# Fitting an antibody Fv to ribosomal protein S6

The site on this 30S ribosomal protein S6, from Fungi incertae sedis, posed a problem of mixed chemistry. Methionine, leucine and phenylalanine lay among arginines and glutamates on a helix and neighbouring strands, so a binder had to cover nonpolar surface while accommodating charges and backbone polar groups. Every structure, gain, loss and unchanged result below was a computational estimate, not a measurement.

Target sequence: MPFYELVCISRARLSEPNLADLLRKTATQVMERGGVVRGFENMGEQALPYRMKRHQTYHSEGRYWLMHFDANPNTLTTMDAKLRVDPRVIRHTFIKLGSKLEDVVARPDKT

Starting Fv: VH: EVQLVESGGGLVQPGGSLRLSCAASGFSLELYFMSWVRQAPGKGLEWVSLINILEIASYADSVKGRFIISRDNSKNTLYLQMNSLRAEDTAVYYCARRGRGLAFDVWGQGTTVTVSS VL: DIQLTQSPSFLSASVGDRVTITCRASQGIGRYLAWYQQKPGKAPKLLIYGASSLQSGVPSRFSGSGSGTEFKLTISSLQPEDFATYYCQQSYSGTPFTFGQGTRLEIK

Structure prediction before any mutation:
């Protein structure tokens, strides 16, 4: 099962319960399809590198967060669709970190 | 200021129970995986339990069935209910926040639990 | 379970020395290794996450390297405040998460 990182920029100044709802819904999509969520990194509100238009609104700040998870590639299609239509999400990117156990663990030194 | 403060430690007899609390400030507890880590006197660090943002808990084998991690997001407080305590549970108990690199980036000062006759 | 073995368990060094502590994992853990510093009577403090990323507020004399099964923590020029116990911790697998046995660093 491949290992991924989701990089997500949410709308700035979401209430904590609203952000928690977004994180939980995203995690649930992974777990409902047999994946594993390893954790989140909460990186706070930051200025965007450029002004972004999303859902008919311009944004100059965003709330950055990451999710690390293991999932089948078809799960990403569902996650992408849900994140694209969520008005709280400015931008998201999936980064594939490994496709096999050996890709996510270092091989022992030659013996 | 991001801070975790543990409380509820003390002296308890074998077979007894104790509830630890960890008050979080400067961040919202419900946005993070939270953990308990303990350290027996003169020994290293041992992971005890973790609770994720879906309230799903996991436990070290040494405490399964005896300890219950929980949290109250409205009070921004993490709990560890410890039952059927044993002498080997004697330790300083830390609460810790899981952060970047999936490491524990914020720790409380610890609360001491002593299980002795 | 993933076992982490630190070497050495004990190290005596002088201020200004370069110090390296090694952590070996019983199986590959990618780059999911953290290093902590602990002084007597205090909580652990995160130094390095993701094998090599320096935590905010940690002096640049601390550095981490490695991936897979072998990792190193290096202090480039030892300062008086660096005498402590150091732990590695794997953040790859969460039942259980595991720590190394610790490396006690003392003044020579």
């Amino acid at each position: 099962m491949p290992f991924y990182e989701l990089v997500c920029i949410s709308r700035a100044r979401l209430s904590e319960p609203n952000l928690a709802d977004l994180l939980r819904k995203t995690a649930t999509q992974v777990m409902e399809r047999g994946g594993v969520v390893r954790g989140f990194e909460n990186m706070g509100e930051q200025a965007l590198p450029y002004r972004m238009k999303r859902h008919q609104t311009y944004h100059s700040e965003g709330r950055y967060w990451l999710m690390h998870f293991d999932a089948n590639p078809n799960t990403l299609t569902t996650m992408d669709a849900k994140l694209r239509v969520d008005p709280r999400v400015i931008r998201h990117t999936f980064i594939k970190l490994g496709s096999k156990l050996e890709d996510v663990v270092a091989r022992p030194d030659k013996t | 200021e991001v801070q975790l403060v543990e409380s509820g430690g003390g002296l308890v007899q074998p077979g007894g129970s104790l509830r630890l609390s960890c008050a979080a400030s400067g961040f919202s507890l419900e946005l993070y995986f939270m953990s308990w880590v303990r350290q027996a006197p003169g020994k290293g660090l041992e992971w005890v339990s973790l609770i994720n943002i879906l309230e799903i808990a996991s436990y070290a084998d040494s405490v399964k069935g005896r300890f219950i991690i929980s949290r109250d997001n409205s009070k921004n407080t993490l709990y560890l209910q410890m039952n059927s305590l044993r002498a080997e549970d004697t330790a300083v108990y830390y609460c810790a926040r899981r952060g970047r690199g999936l490491a524990f980036d914020v720790w409380g000062q610890g609360t001491t639990v002593t299980v002795s006759s | 379970d993933i076992q982490l073995t630190q070497s050495p368990s004990f190290l005596s060094a002088s201020v200004g020395d370069r110090v390296t502590i090694t952590c070996r994992a019983s199986q590959g853990i990618g780059r999911y290794l953290a290093w902590y510093q602990q002084k007597p009577g205090k909580a652990p403090k995160l130094l390095i996450y993701g094998a090599s990323s320096l935590q905010s507020g940690v002096p640049s004399r601390f550095s981490g390297s490695g991936s897979g099964t072998e990792f190193k923590l290096t202090i480039s020029s030892l300062q008086p405040e660096d005498f402590a116990t150091y732990y590695c911790q794997q953040s790859y697998s969460g039942t259980p998460f595991t720590f190394g046995q610790g490396t006690r660093l003392e003044i020579k």

The prefixes H: and L: mark the binder's heavy and light chains, and unprefixed residues belong to the target. Numbering is sequential along each chain.

Initially, H:Glu30, H:Leu31, H:Ile53 and H:Leu54 met the helix, while H:Phe33 and CDR-H3 lay against the strand spanning Val37 to Met43. L:Tyr32 rested on Phe3.

## 1. H:G99Y

This replacement was predicted to destabilize the complex greatly relative to the starting design. H:Gly99 in CDR-H3 had only grazed Phe40 and Glu41, and the variant could not be placed reliably on the target. The loop may have needed glycine's small size or backbone freedom.

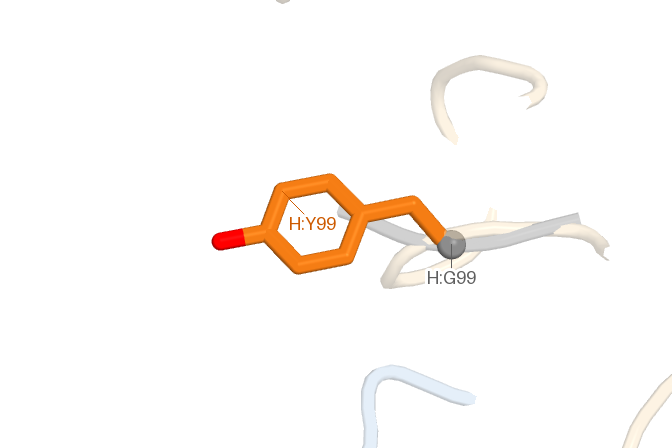
H:G99Y laid onto the earlier pose, with the old residue gray and the new one orange; target residues, blue in close-ups, were too distant to draw. The close-ups each come from a single predicted structure, whose polar contacts are dashed; the text follows the consensus of the predictions, so the two can differ.

## 2. H:S28N, H:L31V, H:R100K, L:G28R

Together, these replacements brought a large predicted destabilization. H:Ser28 had touched Glu16, H:Leu31 had packed against Leu19 and Ala20, and H:Arg100 had lain along Glu41 and Met43. The shorter valine might have reached the helix poorly, but the variant had no dependable pose and no replacement could be singled out.

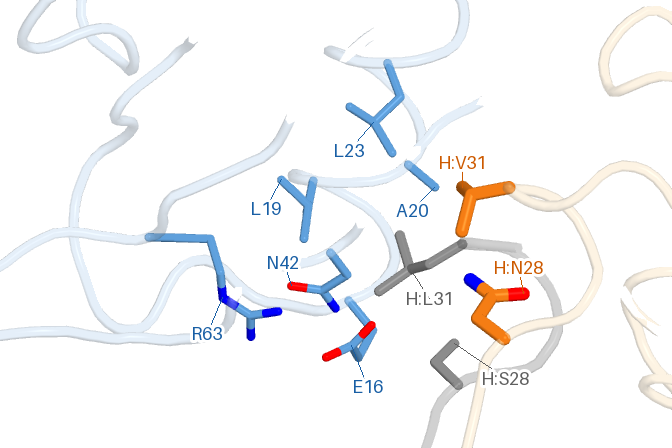
H:L31V and H:S28N with target Glu16, Leu19, Ala20 and Asn42.

## 3. H:L31E, H:R100G, L:G30R, L:Y32W

This set was predicted to destabilize the complex severely. It put a carboxylate where H:Leu31 had met nonpolar Leu19 and Ala20, removed the side chain covering Glu41 and Met43, and enlarged the ring next to Phe3. Burying a charge was one plausible cost, although the new contacts remained unresolved.

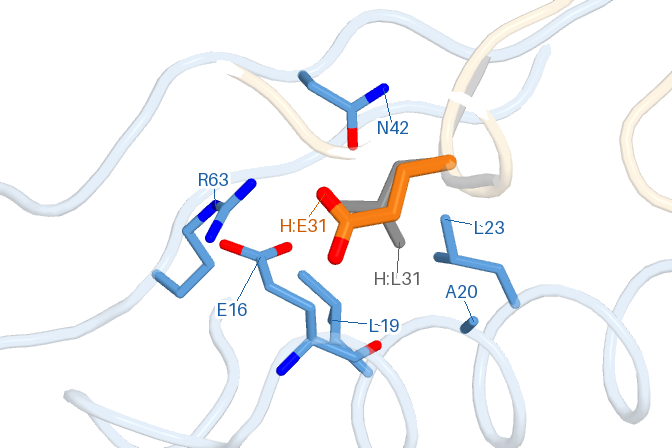
H:L31E laid onto the earlier pose, with target Glu16, Leu19, Ala20 and Leu23.

## 4. L:G28L

Predicted stability was essentially unchanged, and the starting design remained the running best. Neither glycine nor leucine at this CDR-L1 position kept a steady contact, so the added nonpolar surface apparently went unused. Elsewhere, H:Arg100 lost its packing on Met43 without evident cost.

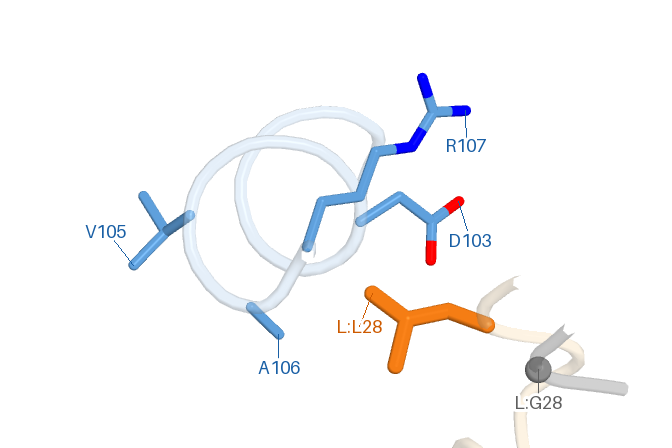
L:G28L with target Asp103, Val105, Ala106 and Arg107.

## 5. H:F33V, H:L54I, L:G28V

A large destabilization was predicted for this variant. H:Phe33 had stretched across Val37 to Phe40, and H:Leu54 had leaned on Arg24 and Met31. No trustworthy pose emerged. Valine probably could not cover the strand as the ring had, but its effect was not separated from the others.

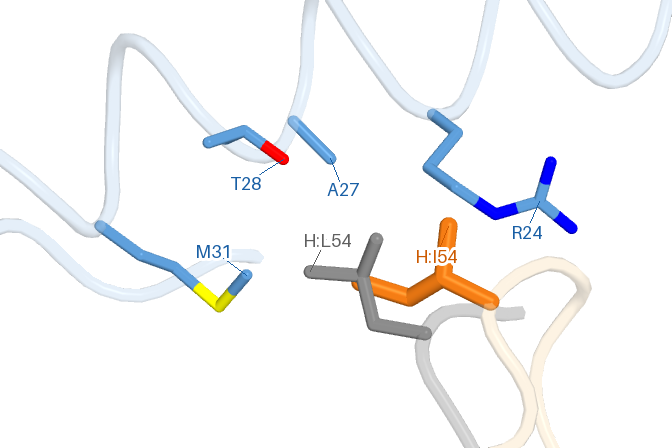
H:L54I with target Arg24, Ala27, Thr28 and Met31.

## 6. L:Y32K

This single replacement was predicted to destabilize the complex greatly. The CDR-L1 tyrosine had packed against Phe3, whereas the lysine variant found no convincing placement. A flexible, charged chain was presumably a poor substitute for an aromatic ring beside phenylalanine.

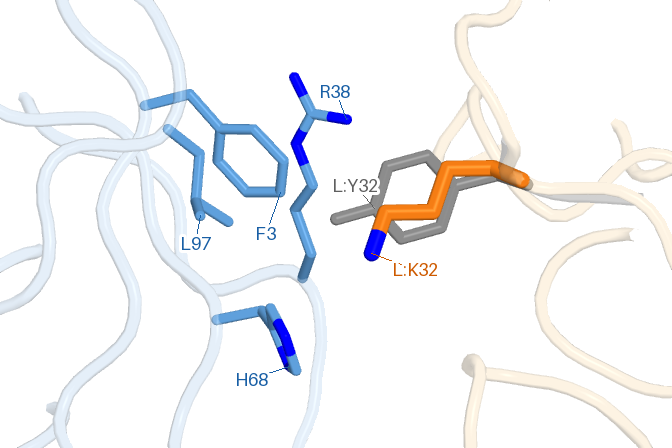
L:Y32K laid onto the earlier pose, with target Phe3, Arg38, His68 and Leu97.

## 7. H:R100L, L:G30L, L:G94I

These replacements were predicted to stabilize the complex greatly, and the variant became the running best. Neither glycine had held a steady contact, but L:Leu30 now packed against Phe3 and L:Ile94, in CDR-L3, against Arg38. L:Tyr32 also gained packing and a hydrogen bond with His68.

H:Leu100 merely brushed Glu41 and Asn42, where arginine had packed on Glu41 and Met43. The broader light-chain contact therefore seemed the likelier source of the gain, though none of the replacements was tested alone.

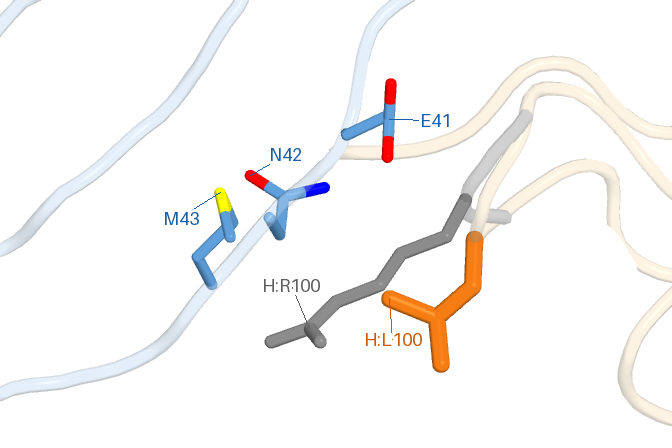
H:R100L with target Glu41, Asn42 and Met43.

## 8. H:S58Y

The replacement was predicted to stabilize the complex and was carried into the running best. Serine at this CDR-H2 position had made no lasting contact, while tyrosine just reached Met31. H:Leu100 also settled against Met43. Better coverage of these nonpolar methionines may have explained the gain, although the tyrosine's own contact was marginal.

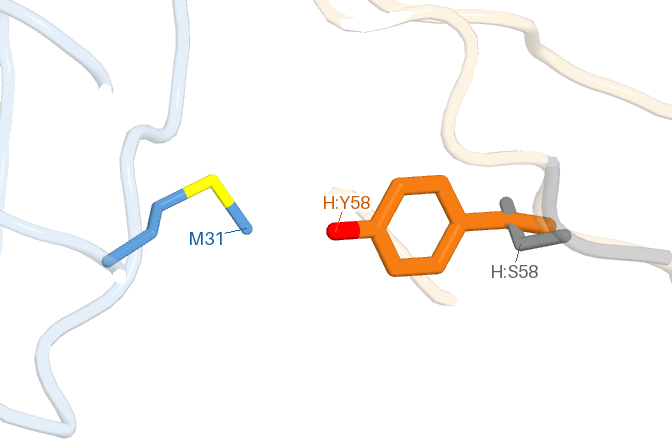
H:S58Y with target Met31.

## 9. H:E30K, H:Y58L, H:L102F, L:L30V

The combination was predicted to destabilize the complex sharply. H:Glu30 had formed a salt bridge with Arg24, and H:Leu102 had fitted against Arg38, Gly39, Phe40 and His68. Lysine could have repelled Arg24, and phenylalanine could have crowded the strand. The side chains facing Met31 and Phe3 also shrank, and without a reliable pose the cause stayed open.

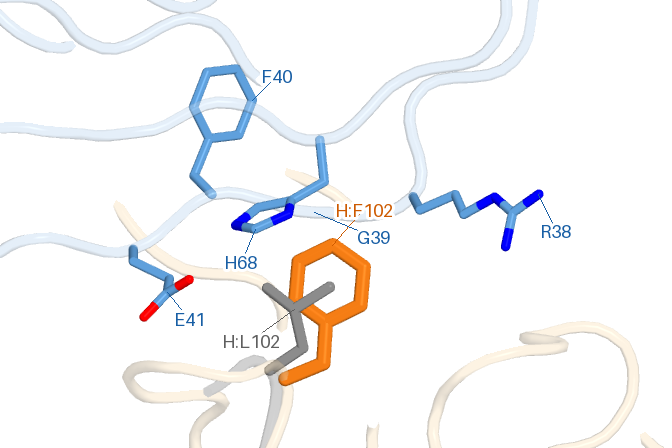
H:L102F laid onto the earlier pose, with target Arg38 through Glu41 and His68.

## 10. H:S28V, H:F33K, L:Y32F

Here the prediction was a large destabilization. H:Ser28 had touched Glu16, H:Phe33 had covered Val37 to Phe40, and L:Tyr32 had hydrogen-bonded to His68. The variant's contacts could not be established. Trading a ring for a positive charge beside Arg38 looked the most disruptive change, on chemical grounds alone.

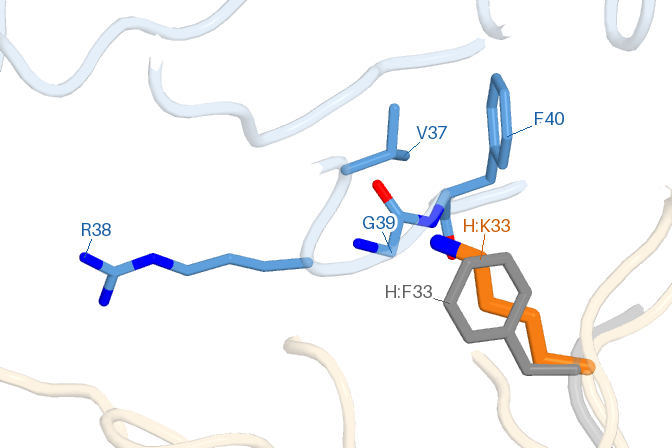
H:F33K laid onto the earlier pose, with target Val37, Arg38, Gly39 and Phe40.

## 11. H:N52D, L:Y32F, L:T95E, L:F97L

This variant was predicted to stabilize the complex and took over as the running best. L:Phe32 kept the packing on Phe3 and His68 without tyrosine's hydrogen bond. H:Asp52 skimmed Met31 as asparagine had, and L:95 and L:97 had no steady contact before or after.

Elsewhere, H:Leu102 exchanged Phe40 for Glu41, and H:Ile53 lost a backbone hydrogen bond to Arg24. These contacts did not readily explain the improvement.

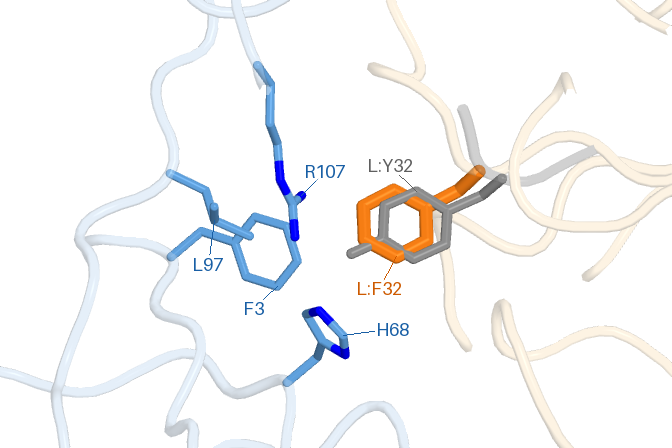
L:Y32F with target Phe3, His68, Leu97 and Arg107.

## 12. H:Y32H, H:Y58D, H:L100K, H:L102A

These replacements were predicted to destabilize the complex by a wide margin. H:Leu100 had covered Met43, and H:Leu102 had met Gly39, Glu41 and His68, while both tyrosines had made only glancing contacts. Lost nonpolar packing in CDR-H3 was a reasonable suspect, but there was no credible pose to confirm it.

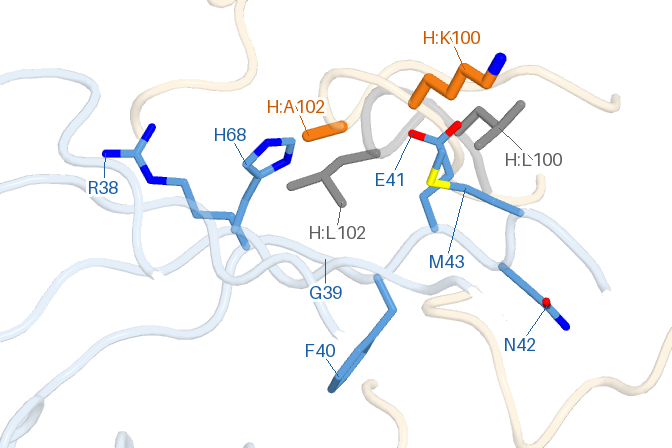
H:L102A and H:L100K with target Arg38 through Met43 and His68.

## 13. L:F32Y, L:I94G, L:E95T

Restoring these starting residues was predicted to destabilize the complex. L:Tyr32 regained its hydrogen bond to His68, L:Gly94 gave up the packing on Arg38, and L:95 still had no steady contact. H:Phe33 also lost Val37, and H:Leu102 lost Glu41. The recovered hydrogen bond apparently did not make up for the lost packing.

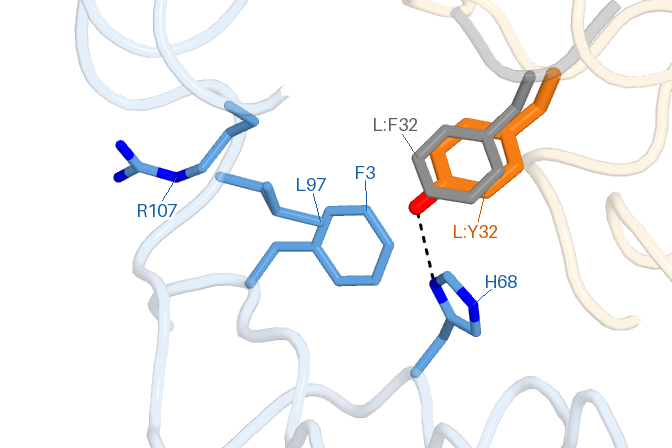
L:F32Y with target Phe3, His68, Leu97 and Arg107.

## 14. H:E30Y, H:Y32H, H:L54I, H:Y58V

The complex was predicted to be strongly destabilized. H:Tyr30 still touched Ala20 but lacked the salt bridge to Arg24, and H:Ile54 kept Arg24 and Met31 but missed Ala27. The faint contacts of H:32 and H:58 faded, H:Ile53 came off Arg24, and H:Phe33 came off Val37. The pattern suggested a looser fit along the helix, with no single cause isolated.

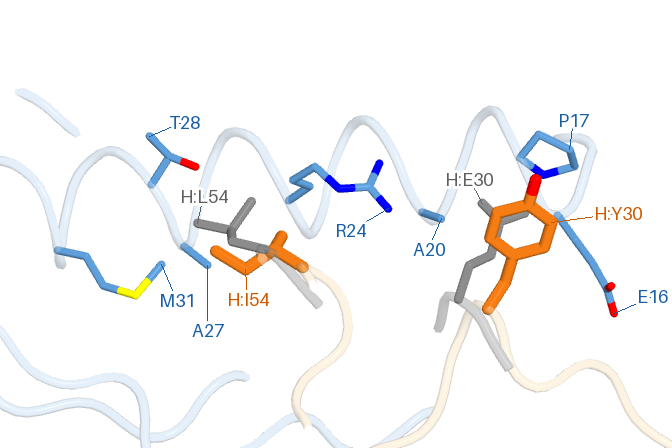
H:L54I and H:E30Y with target Ala20, Arg24, Ala27 and Met31.

## 15. H:L100D

This replacement was predicted to destabilize the complex and was not kept. Leucine had packed against Met43, whereas aspartate placed its negative charge close to Glu41. H:Leu102 also lost its contact with Glu41. Repulsion and reduced nonpolar contact probably both contributed.

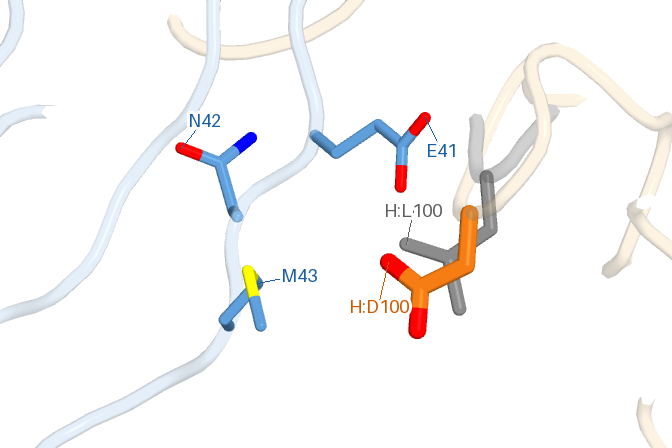
H:L100D with target Glu41, Asn42 and Met43.

## The resulting design

Variant 11 was the overall best, with a complex predicted to be far more stable than the starting one. It carried H:N52D, H:S58Y, H:R100L, L:G30L, L:Y32F, L:G94I, L:T95E and L:F97L.

Final Fv: VH: EVQLVESGGGLVQPGGSLRLSCAASGFSLELYFMSWVRQAPGKGLEWVSLIDILEIAYYADSVKGRFIISRDNSKNTLYLQMNSLRAEDTAVYYCARRGLGLAFDVWGQGTTVTVSS VL: DIQLTQSPSFLSASVGDRVTITCRASQGILRFLAWYQQKPGKAPKLLIYGASSLQSGVPSRFSGSGSGTEFKLTISSLQPEDFATYYCQQSYSIEPLTFGQGTRLEIK

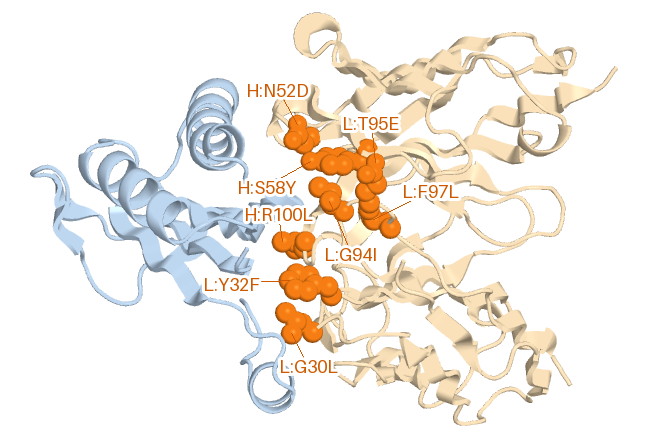
The whole final complex, with the target pale blue, the binder pale orange and side chains differing from the start as orange spheres.

## What this target wanted from a binder

Along the helix, the predictions favored designs that kept acidic H:Glu30 opposite Arg24, with aliphatic H:Leu31, H:Ile53 and H:Leu54 alongside. Tyrosine was preferred to serine at H:58, near Met31. Along the strand, they favored aromatic H:Phe33, glycine at H:99, and leucines at H:100 and H:102, with H:Arg98 and H:Gly101 hydrogen-bonding to Arg38 and Glu41.

On the light chain, they favored a ring at L:32 against Phe3 and His68, with the hydroxyl apparently dispensable, and aliphatic side chains at L:30 and L:94 to reach Phe3 and Arg38. L:Tyr92 also contacted those two residues in the final model, and L:Arg31 formed a salt bridge with Asp109.

Many of these preferences rested on grouped replacements or modelled contacts alone. The clearest things to avoid, each tested singly, were tyrosine at H:99, lysine at L:32 and aspartate at H:100 beside Glu41.